Mutating a nanobody against Calditrichota HypA

The target was the hydrogenase maturation factor HypA from Calditrichota, possibly a single domain of it, and the binder was a 124-residue nanobody. Nothing here was tested at the bench: the structures and all effects on binding came from computation.

Target: MHELSIAQNIIDIVQENLAPDQKQVVKTVRVKVGKLTNILVDSLLFGFEALTRETNLDGVTLEVEQLPLRIKCDDCGQETDLDDYVFSCPVCHSSAIKVISGQELLVQEIELND

Starting nanobody: QVQLVESGGGLVQAGGSLRLSCAASRRISAFMAMAWFRQAPGKEREFVAKILIYDDSTTYGDSVKGRFTISRDKGKNTVYLQMDSLKPEDTAVYYCAAAQGFYLDDSEENYDYWGQGTQVTVSS

Computed backbone of the complex, before any changes:
Amino acid sequence: MHELSIAQNIIDIVQENLAPDQKQVVKTVRVKVGKLTNILVDSLLFGFEALTRETNLDGVTLEVEQLPLRIKCDDCGQETDLDDYVFSCPVCHSSAIKVISGQELLVQEIELND
Amino acid sequence: QVQLVESGGGLVQAGGSLRLSCAASRRISAFMAMAWFRQAPGKEREFVAKILIYDDSTTYGDSVKGRFTISRDKGKNTVYLQMDSLKPEDTAVYYCAAAQGFYLDDSEENYDYWGQGTQVTVSS
């Protein structure tokens, strides 16, 4: 994935969700990024800063929460974080699992200055 | 407020084509993912196609791959579904959906905004 293009899309989302008088008062944009997306967080942060410089979003902070790869086993019911991308239950070894976290990028919150 | 409005549905003979449109009340860049889903009578809503806005990458459900194409126009607030080689099994209400993020999977829970749907009927 190209983090610069993702950062630009985040900026576009922020700008389209604000009334015209709100754009100069944005403080923080909060995003969640899942492990399976393979997004390089430092590259995303760098791209966001570079693209917002000298715009109405100059100085806005992008906060990134990294989400683990987490599964739920349909056979034994256990929820587990996976480290190694082996998509099976580490408890009962079933392949009947559902990924419940780690597949997403979400623009969670746009915080405004008081 | 986000609104999505589908159009282009109708009655078509098997083997024919239709192009569905989804008009959004905001620029497409206000979203990170847009998708089409469909629901046939008595069935659960089924993923059809997804486009990621930042790179225009696309994903398709197995039953439509090779026959359907999702796309968007630059400079318009519109996403399209070109449906070729239509089969009676494609008969359904087709829904446009959009989200301000993306997921790698094709679950309907991944989408924040939904249109009201357009009927597609494919006759033998």
């Amino acid at each position: 994935m190209h983090e610069l293009s993702i950062a630009q899309n985040i900026i576009d989302i922020v700008q389209e969700n604000l009334a015209p008088d709100q754009k100069q008062v944005v403080k923080t944009v909060r995003v969640k990024v899942g492990k399976l997306t393979n997004i390089l967080v430092d590259s995303l942060l760098f791209g966001f800063e570079a693209l917002t410089r000298e715009t109405n979003l100059d100085g806005v902070t992008l906060e990134v929460e990294q989400l683990p790869l987490r599964i739920k086993c349909d056979d034994c019911g256990q929820e587990t974080d996976l480290d190694d991308y082996v998509f099976s239950c580490p408890v009962c070894h079933s392949s009947a699992i559902k990924v419940i976290s780690g597949q997403e990028l979400l623009v969670q919150e746009i915080e405004l200055n008081d | 407020q986000v609104q999505l409005v589908e159009s282009g549905g109708g009655l078509v003979q098997a083997g024919g084509s239709l192009r569905l449109s989804c008009a959004a009340s905001r620029r497409i860049s206000a979203f990170m993912a847009m998708a089409w889903f469909r629901q046939a009578p008595g069935k659960e809503r089924e993923f059809v196609a997804k486009i990621l806005i930042y790179d225009d990458s696309t994903t398709y459900g197995d039953s439509v791959k090779g026959r359907f194409t999702i796309s968007r126009d630059k400079g318009k607030n519109t996403v399209y579904l070109q449906m070729d080689s239509l089969k009676p099994e494609d008969t359904a209400v087709y829904y446009c959906a959009a989200a301000q993020g993306f997921y790698l999977d094709d679950s309907e829970e991944n989408y924040d905004y939904w249109g009201q749907g357009t009927q597609v009927t494919v006759s033998s």

Numbering runs sequentially along each chain, with no antibody scheme. The nanobody's CDR1 and CDR2 lay along a target helix running through Ser5, Asn9, Ile13 and Asn17. CDR3 ran beside the target's Gln103 to Leu106 stretch, mostly strand, pairing with its backbone and also reaching the target's Leu36 and Thr37. Every mutation below was made in the nanobody, on the running best.

1. Phe102Leu + Glu108Ser changed CDR3. Phe102 had packed against target Thr37 and Leu105 and hydrogen-bonded to the latter's backbone, while Glu108 had no steady partner. For this variant, we'd expect much weaker binding than the running best's. Leu102 kept its hold on Leu105 but lost Thr37, and the nanobody's Met32 and Tyr54 each lost a contact with target Asn9. The missing ring was a plausible cause, though the pair couldn't be separated here.

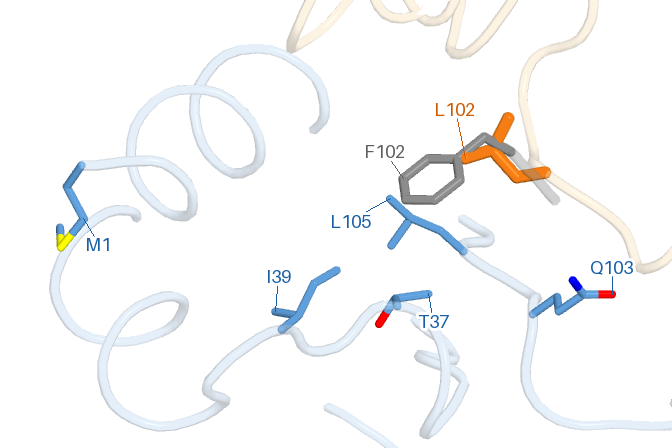
Phe102Leu near target Thr37, Ile39 and Leu105, with the old side chain in gray, the new one in orange and target residues in blue. Each close-up shows one of several predicted models, with close polar atoms joined by dashes; the discussion ignores those that don't recur across predictions.

2. Arg26Lys replaced a CDR1 arginine that hydrogen-bonded to target Asn17. Introducing it left the predicted affinity about the same, so Arg26 stayed. Lys26 lost that bond and only grazed target Glu16, suggesting that the bond contributed little.

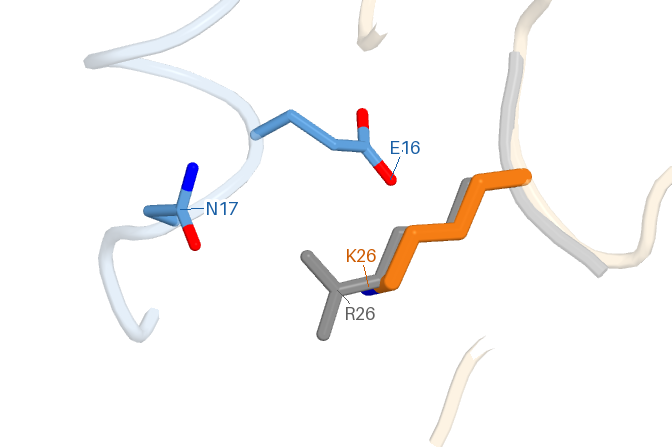
Arg26Lys beside target Glu16 and Asn17.

3. Phe102Ile + Tyr103Arg replaced two CDR3 rings, the first lying on target Thr37 and Leu105, the second on target Glu104 and Leu106. Looking at this pair, the predicted verdict on binding was unfavorable. Ile102 lost Thr37, and Arg103 kept Leu106 but lost Glu104 despite their opposite charges. The nanobody's Arg26 gained a salt bridge to target Glu16, which apparently couldn't make up for the poorer packing.

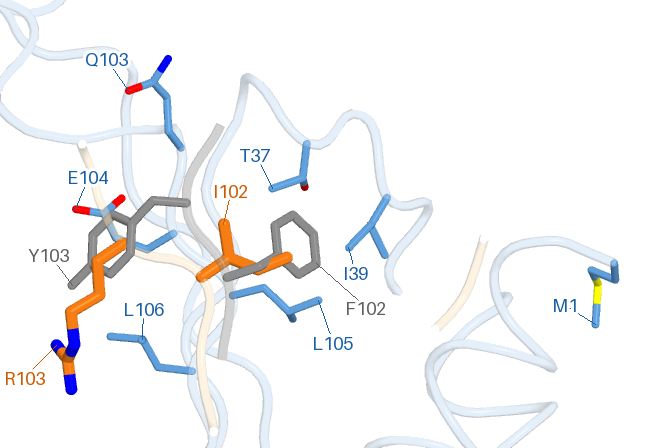
Phe102Ile + Tyr103Arg with target Thr37, Glu104, Leu105 and Leu106.

4. Phe31Val + Tyr54Leu altered CDR1 and CDR2. Both original residues made backbone hydrogen bonds to target Asn9, and Tyr54 also packed against target Ser5, Ile6 and Asn9. We'd expect this variant to bind far more weakly than the running best. It had no reliable bound structure to inspect. Leucine may have covered the helix less well than a flat ring, or valine may have disturbed CDR1.

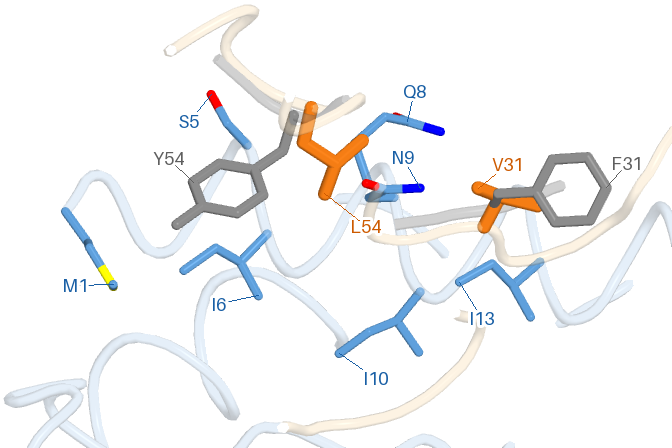
Phe31Val + Tyr54Leu laid onto the earlier design's pose, near target Ser5, Ile6, Asn9 and Ile13.

5. Met32Gln + Phe102Tyr changed two residues that shared target Leu105. Met32 also touched target Asn9 and Ile13, and Phe102 touched target Thr37. Introducing the pair sharply decreased the predicted affinity, and the nanobody's placement became uncertain. Both mutations put polar groups against a largely greasy surface, so either could have carried a cost for shedding water.

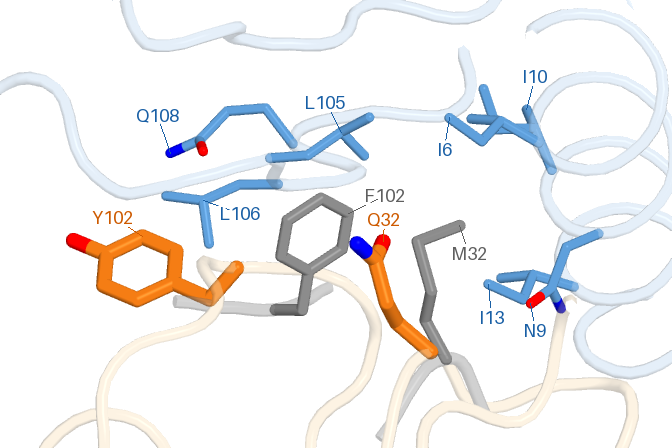
Met32Gln + Phe102Tyr laid onto the earlier design's pose, near target Asn9, Ile13 and Leu105.

6. Ala30Gly + Tyr54Phe removed a methyl that rested on target Glu16 and the hydroxyl from the ring over target Ser5, Ile6 and Asn9. The computed verdict on binding was favorable, and this became the running best. Phe54 kept all of tyrosine's contacts, so the hydroxyl looked dispensable, while Gly30 only brushed target Asp12, Ile13 and Glu16. Glycine may have let CDR1 settle more comfortably, but the contacts didn't explain the gain or show which mutation supplied it.

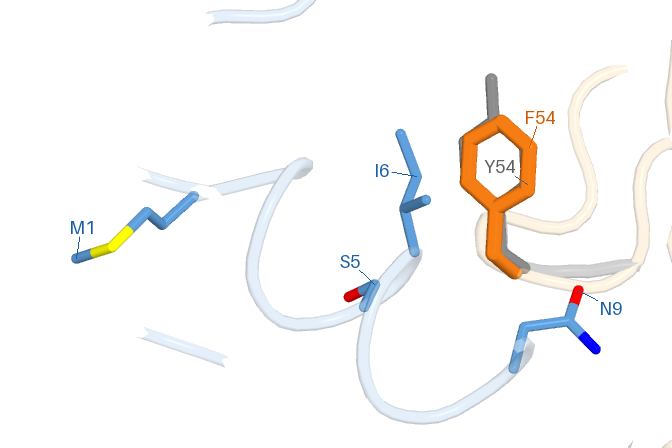
Tyr54Phe against target Ser5, Ile6 and Asn9.

7. Ala33Thr enlarged a CDR1 residue with no steady target contact. For this variant, we'd expect binding far below the running best's. No convincing complex emerged, and there was no lost side-chain contact to blame. Perhaps the branched threonine crowded the nanobody's own structure and displaced neighboring Met32.

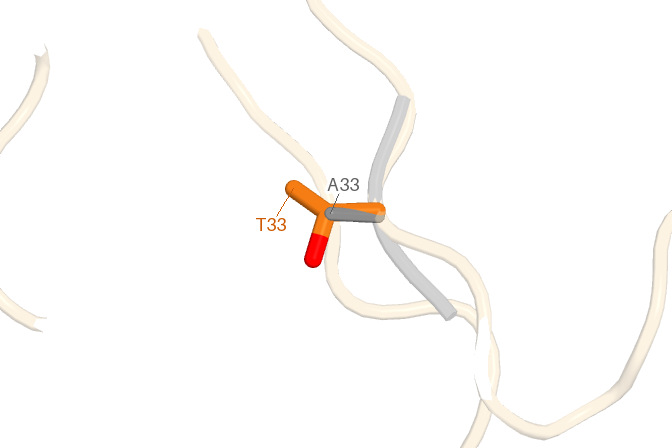
Ala33Thr laid onto the earlier design's pose, with no target residue close enough to draw.

8. Phe102Ala removed the ring that, in the running best, packed against target Thr37, Ile39 and Leu105. Introducing it greatly decreased the predicted affinity. Ala102 kept the backbone hydrogen bond to Leu105 but none of the packing, and the nanobody's Met32 and Phe54 each lost a contact with target Asn9. Backbone pairing alone seemed insufficient, and the ring may also have steadied the other loops.

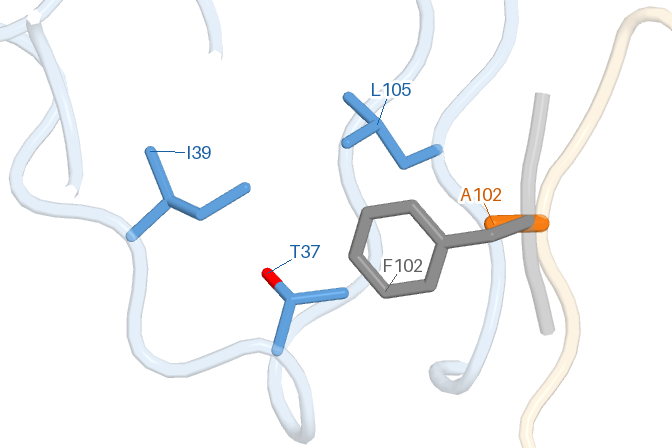
Phe102Ala beside target Thr37, Ile39 and Leu105.

9. Asn110Tyr put a ring at a CDR3 position that had no steady target partner. Looking at this mutation, the predicted verdict was neutral, and it wasn't kept. Tyr110 skimmed target Gln103, and the nanobody's Asp105 gained hydrogen bonds to that same residue. Such bonds at the edge of an interface may do little more than replace bonds to water.

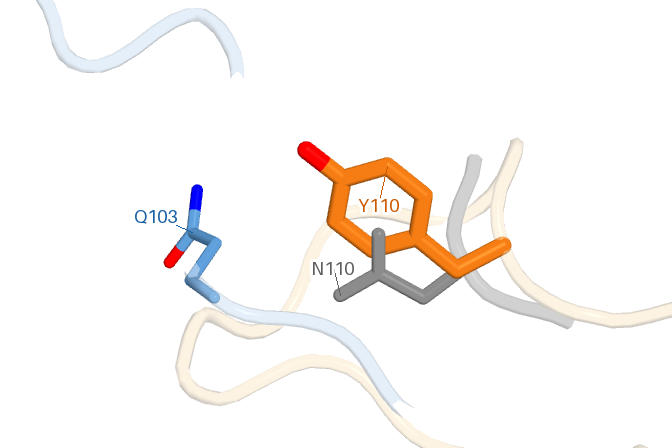
Asn110Tyr near target Gln103.

10. Ser107Asp added a negative charge at another CDR3 position without a steady target contact. We'd expect binding on par with the running best's, which stayed as it was. Asp107 found no partner either, so its charge probably remained in solvent.

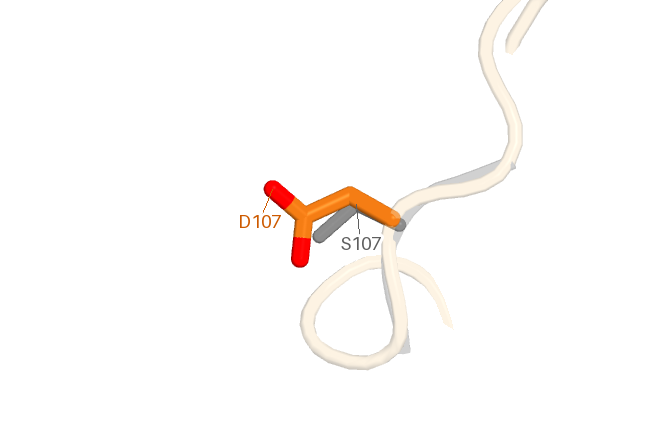
Ser107Asp, with no target residue close enough to draw.

11. Tyr103Ile replaced the CDR3 ring lying across target Glu104 and Leu106. Introducing it caused a large drop in predicted affinity and left no trustworthy binding pose. Side chains two apart on a strand point the same way, and a broad ring probably spanned this pair better than a compact, branched isoleucine could.

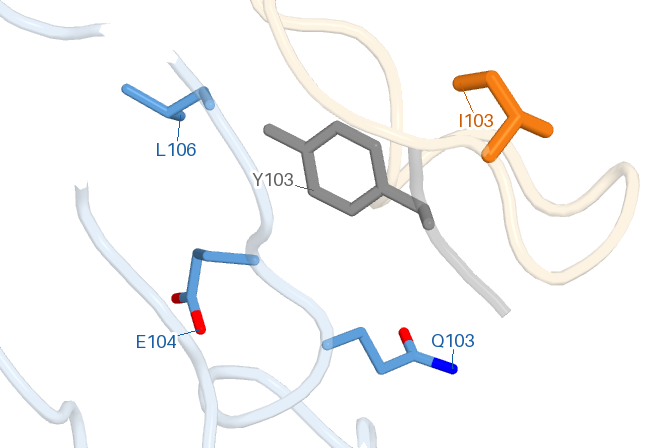
Tyr103Ile near target Gln103, Glu104 and Leu106.

12. Gly30Asn added a side chain where CDR1 lightly touched target Asp12, Ile13 and Glu16. The computed verdict on binding was strongly unfavorable, with no dependable placement of the nanobody. Since alanine and glycine had both been accommodated, the likely trouble was too little room for asparagine against the helix.

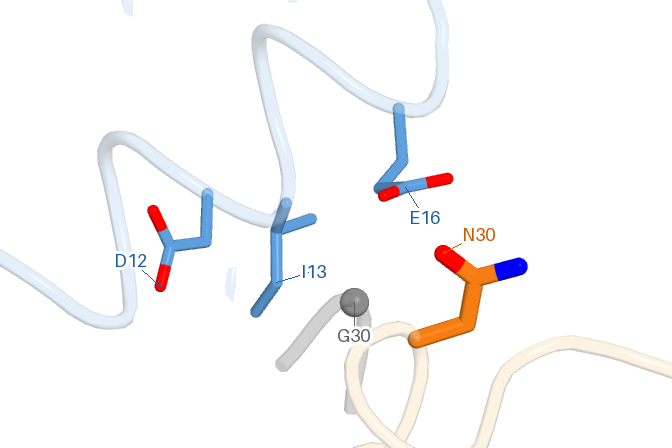
Gly30Asn facing target Asp12, Ile13 and Glu16.

13. Ala99Leu lengthened a CDR3 side chain that had made no steady target contact. For this variant, we'd expect stronger binding than the running best's, and it took over that role. Leu99 packed against target Leu106, and the nanobody's Gln100 gained a backbone-to-backbone hydrogen bond with target Val107. Leucine probably covered available hydrophobic surface while helping CDR3 pair further along the strand.

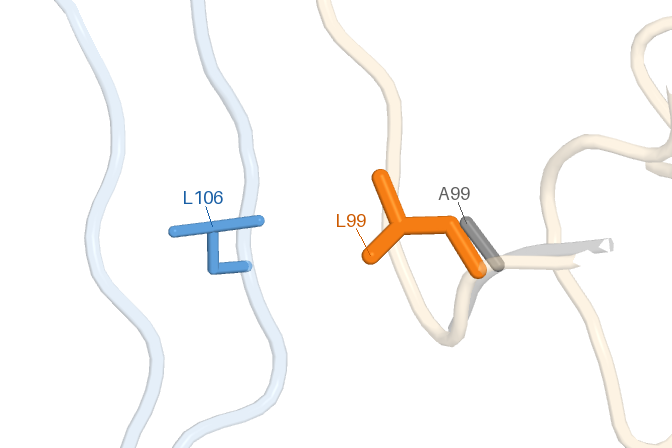
Ala99Leu beside target Leu106.

14. Phe54Arg replaced the CDR2 ring on target Ser5, Ile6 and Asn9, at a position whose backbone also bonded to Asn9. Introducing it steeply decreased the predicted affinity, and the complex could no longer be modelled with confidence. A flexible, charged side chain was probably a poor substitute on an uncharged patch that had accepted both tyrosine and phenylalanine.

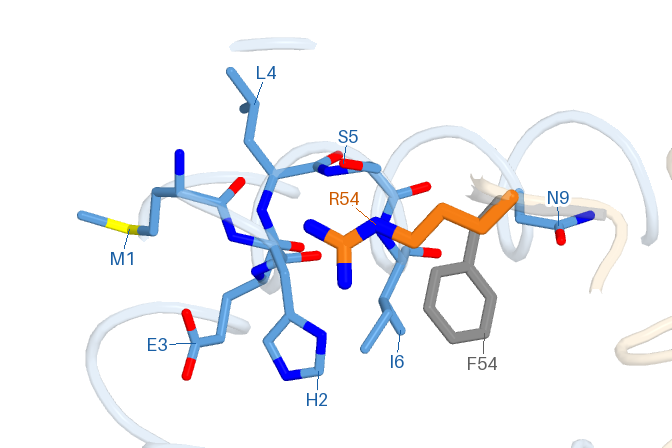
Phe54Arg laid onto the earlier design's pose, near target Ser5, Ile6 and Asn9.

15. Phe102Leu, this time alone, replaced the ring against target Thr37, Ile39 and Leu105. Looking at this mutation, the predicted verdict was heavily unfavorable, and no reliable pose was found. Leucine could therefore do the damage without the Glu108Ser of variant 1. Hydrophobicity alone seemed inadequate at a site that apparently needed phenylalanine's size and flat shape.

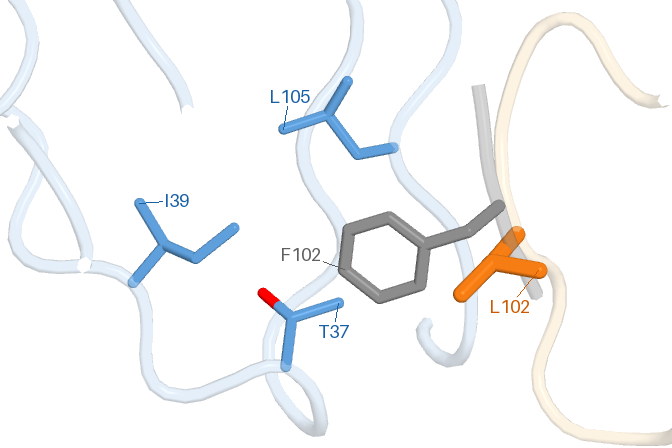
Phe102Leu laid onto the earlier design's pose, near target Thr37, Ile39 and Leu105.

16. Arg26Asn + Leu104Val shortened side chains in CDR1 and CDR3. Arg26 had touched target Glu16 and hydrogen-bonded to target Asn17, while Leu104 packed against target Leu36 and Gln103 and paired with the latter's backbone. We'd expect much weaker binding than the running best's, and the bound arrangement was unresolved. Valine may have fallen short of Leu36, but the asparagine couldn't be cleared of blame.

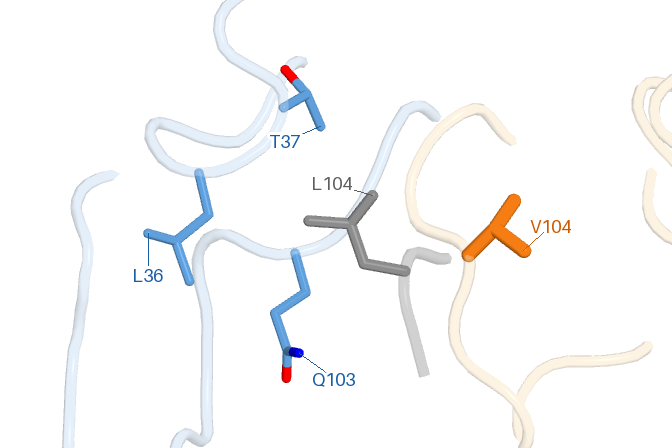
Leu104Val laid onto the earlier design's pose, near target Leu36, Thr37 and Gln103.

17. Arg26Lys + Phe31Ile changed the CDR1 arginine on target Glu16 and Asn17 and the phenylalanine whose backbone bonded to target Asn9. Introducing the pair greatly lowered the predicted affinity and gave no credible complex. Lysine had been tolerated in variant 2, albeit in an earlier design, so suspicion fell on Ile31. Like the valine in variant 4, it branches next to the backbone and might have distorted the loop.

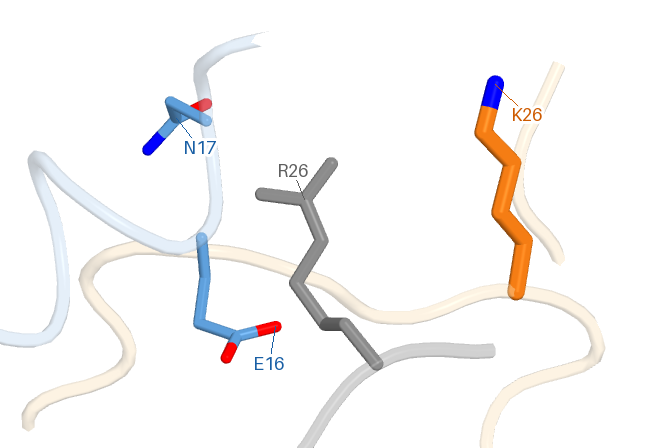
Arg26Lys laid onto the earlier design's pose, beside target Glu16 and Asn17.

18. Ser29Tyr enlarged a CDR1 residue that packed against target Asp12 and made a backbone hydrogen bond to target Asn9. The computed verdict on binding was strongly unfavorable, and the nanobody had no well-defined position on the target. The loop ran close to the helix here, so a bulky ring probably couldn't fit without pushing it away.

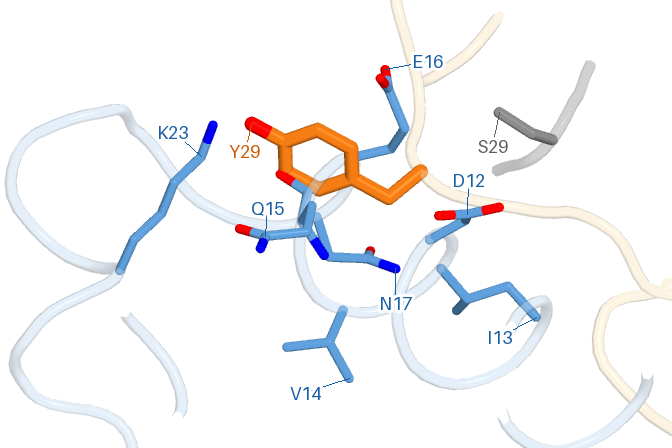
Ser29Tyr laid onto the earlier design's pose, near target Asp12, Ile13, Glu16 and Asn17.

19. Phe31Gln put a polar side chain at the CDR1 position that held target Asn9 through its backbone. For this variant, we'd expect binding about level with the running best's, so Phe31 stayed. Gln31 kept the backbone bond, although the nanobody's Arg26 lost its bond to target Asn17. The ring thus seemed unnecessary, which fitted the idea that branching near the backbone was the problem with valine and isoleucine, though neither was tried alone.

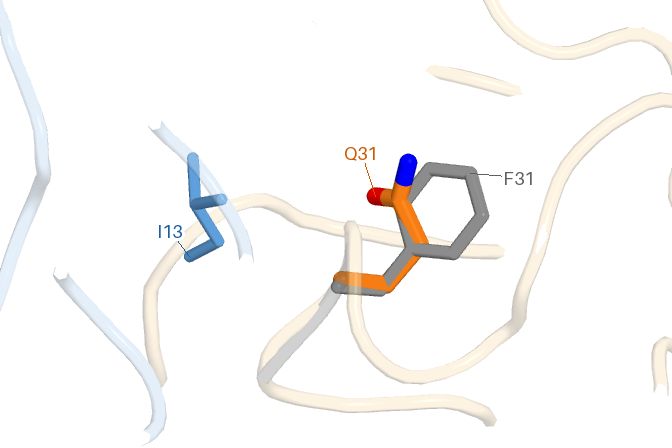
Phe31Gln near target Ile13.

The best design overall was variant 13, carrying Ala30Gly + Tyr54Phe + Ala99Leu. It had a confidently modelled interface and was predicted to bind far better than the starting nanobody.

Final nanobody: QVQLVESGGGLVQAGGSLRLSCAASRRISGFMAMAWFRQAPGKEREFVAKILIFDDSTTYGDSVKGRFTISRDKGKNTVYLQMDSLKPEDTAVYYCAALQGFYLDDSEENYDYWGQGTQVTVSS

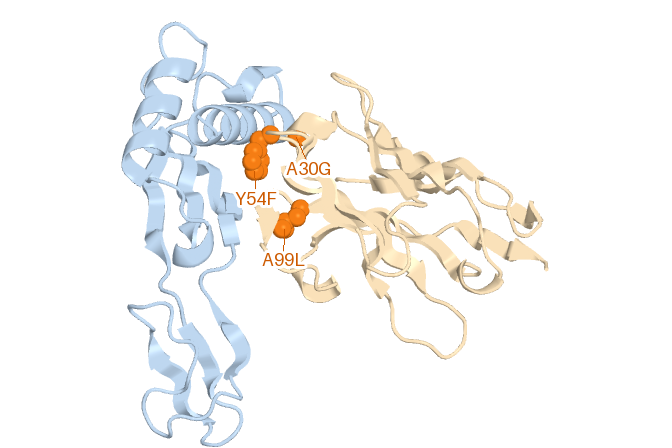
The whole final complex, with the target in pale blue, the nanobody in pale orange and the side chains that differ from the start as orange spheres.

Along the target's strand, the predictions favored backbone pairing backed by well-fitted hydrophobic side chains. The nanobody's Gln100, Phe102 and Leu104 paired with target Val107, Leu105 and Gln103, respectively. Position 102 wanted phenylalanine against target Thr37, Ile39 and Leu105, position 103 did best with tyrosine across target Glu104 and Leu106, and position 99 benefited from leucine on that same Leu106. The nanobody's Met32, bridging helix and strand, and Leu104, reaching target Leu36, looked worth keeping, though each was changed only as part of a pair.

Along the helix, the predictions favored an aromatic ring at nanobody position 54, small residues at 29, 30 and 33, and a loop shape that preserved the backbone bonds from 29, 31 and 54 to target Asn9. They argued against bulking up those small residues, replacing the rings at 54, 102 or 103 with aliphatic or charged side chains, and possibly branching near the backbone at 31. The single changes tried at peripheral nanobody positions 26, 107 and 110 offered no predicted gain.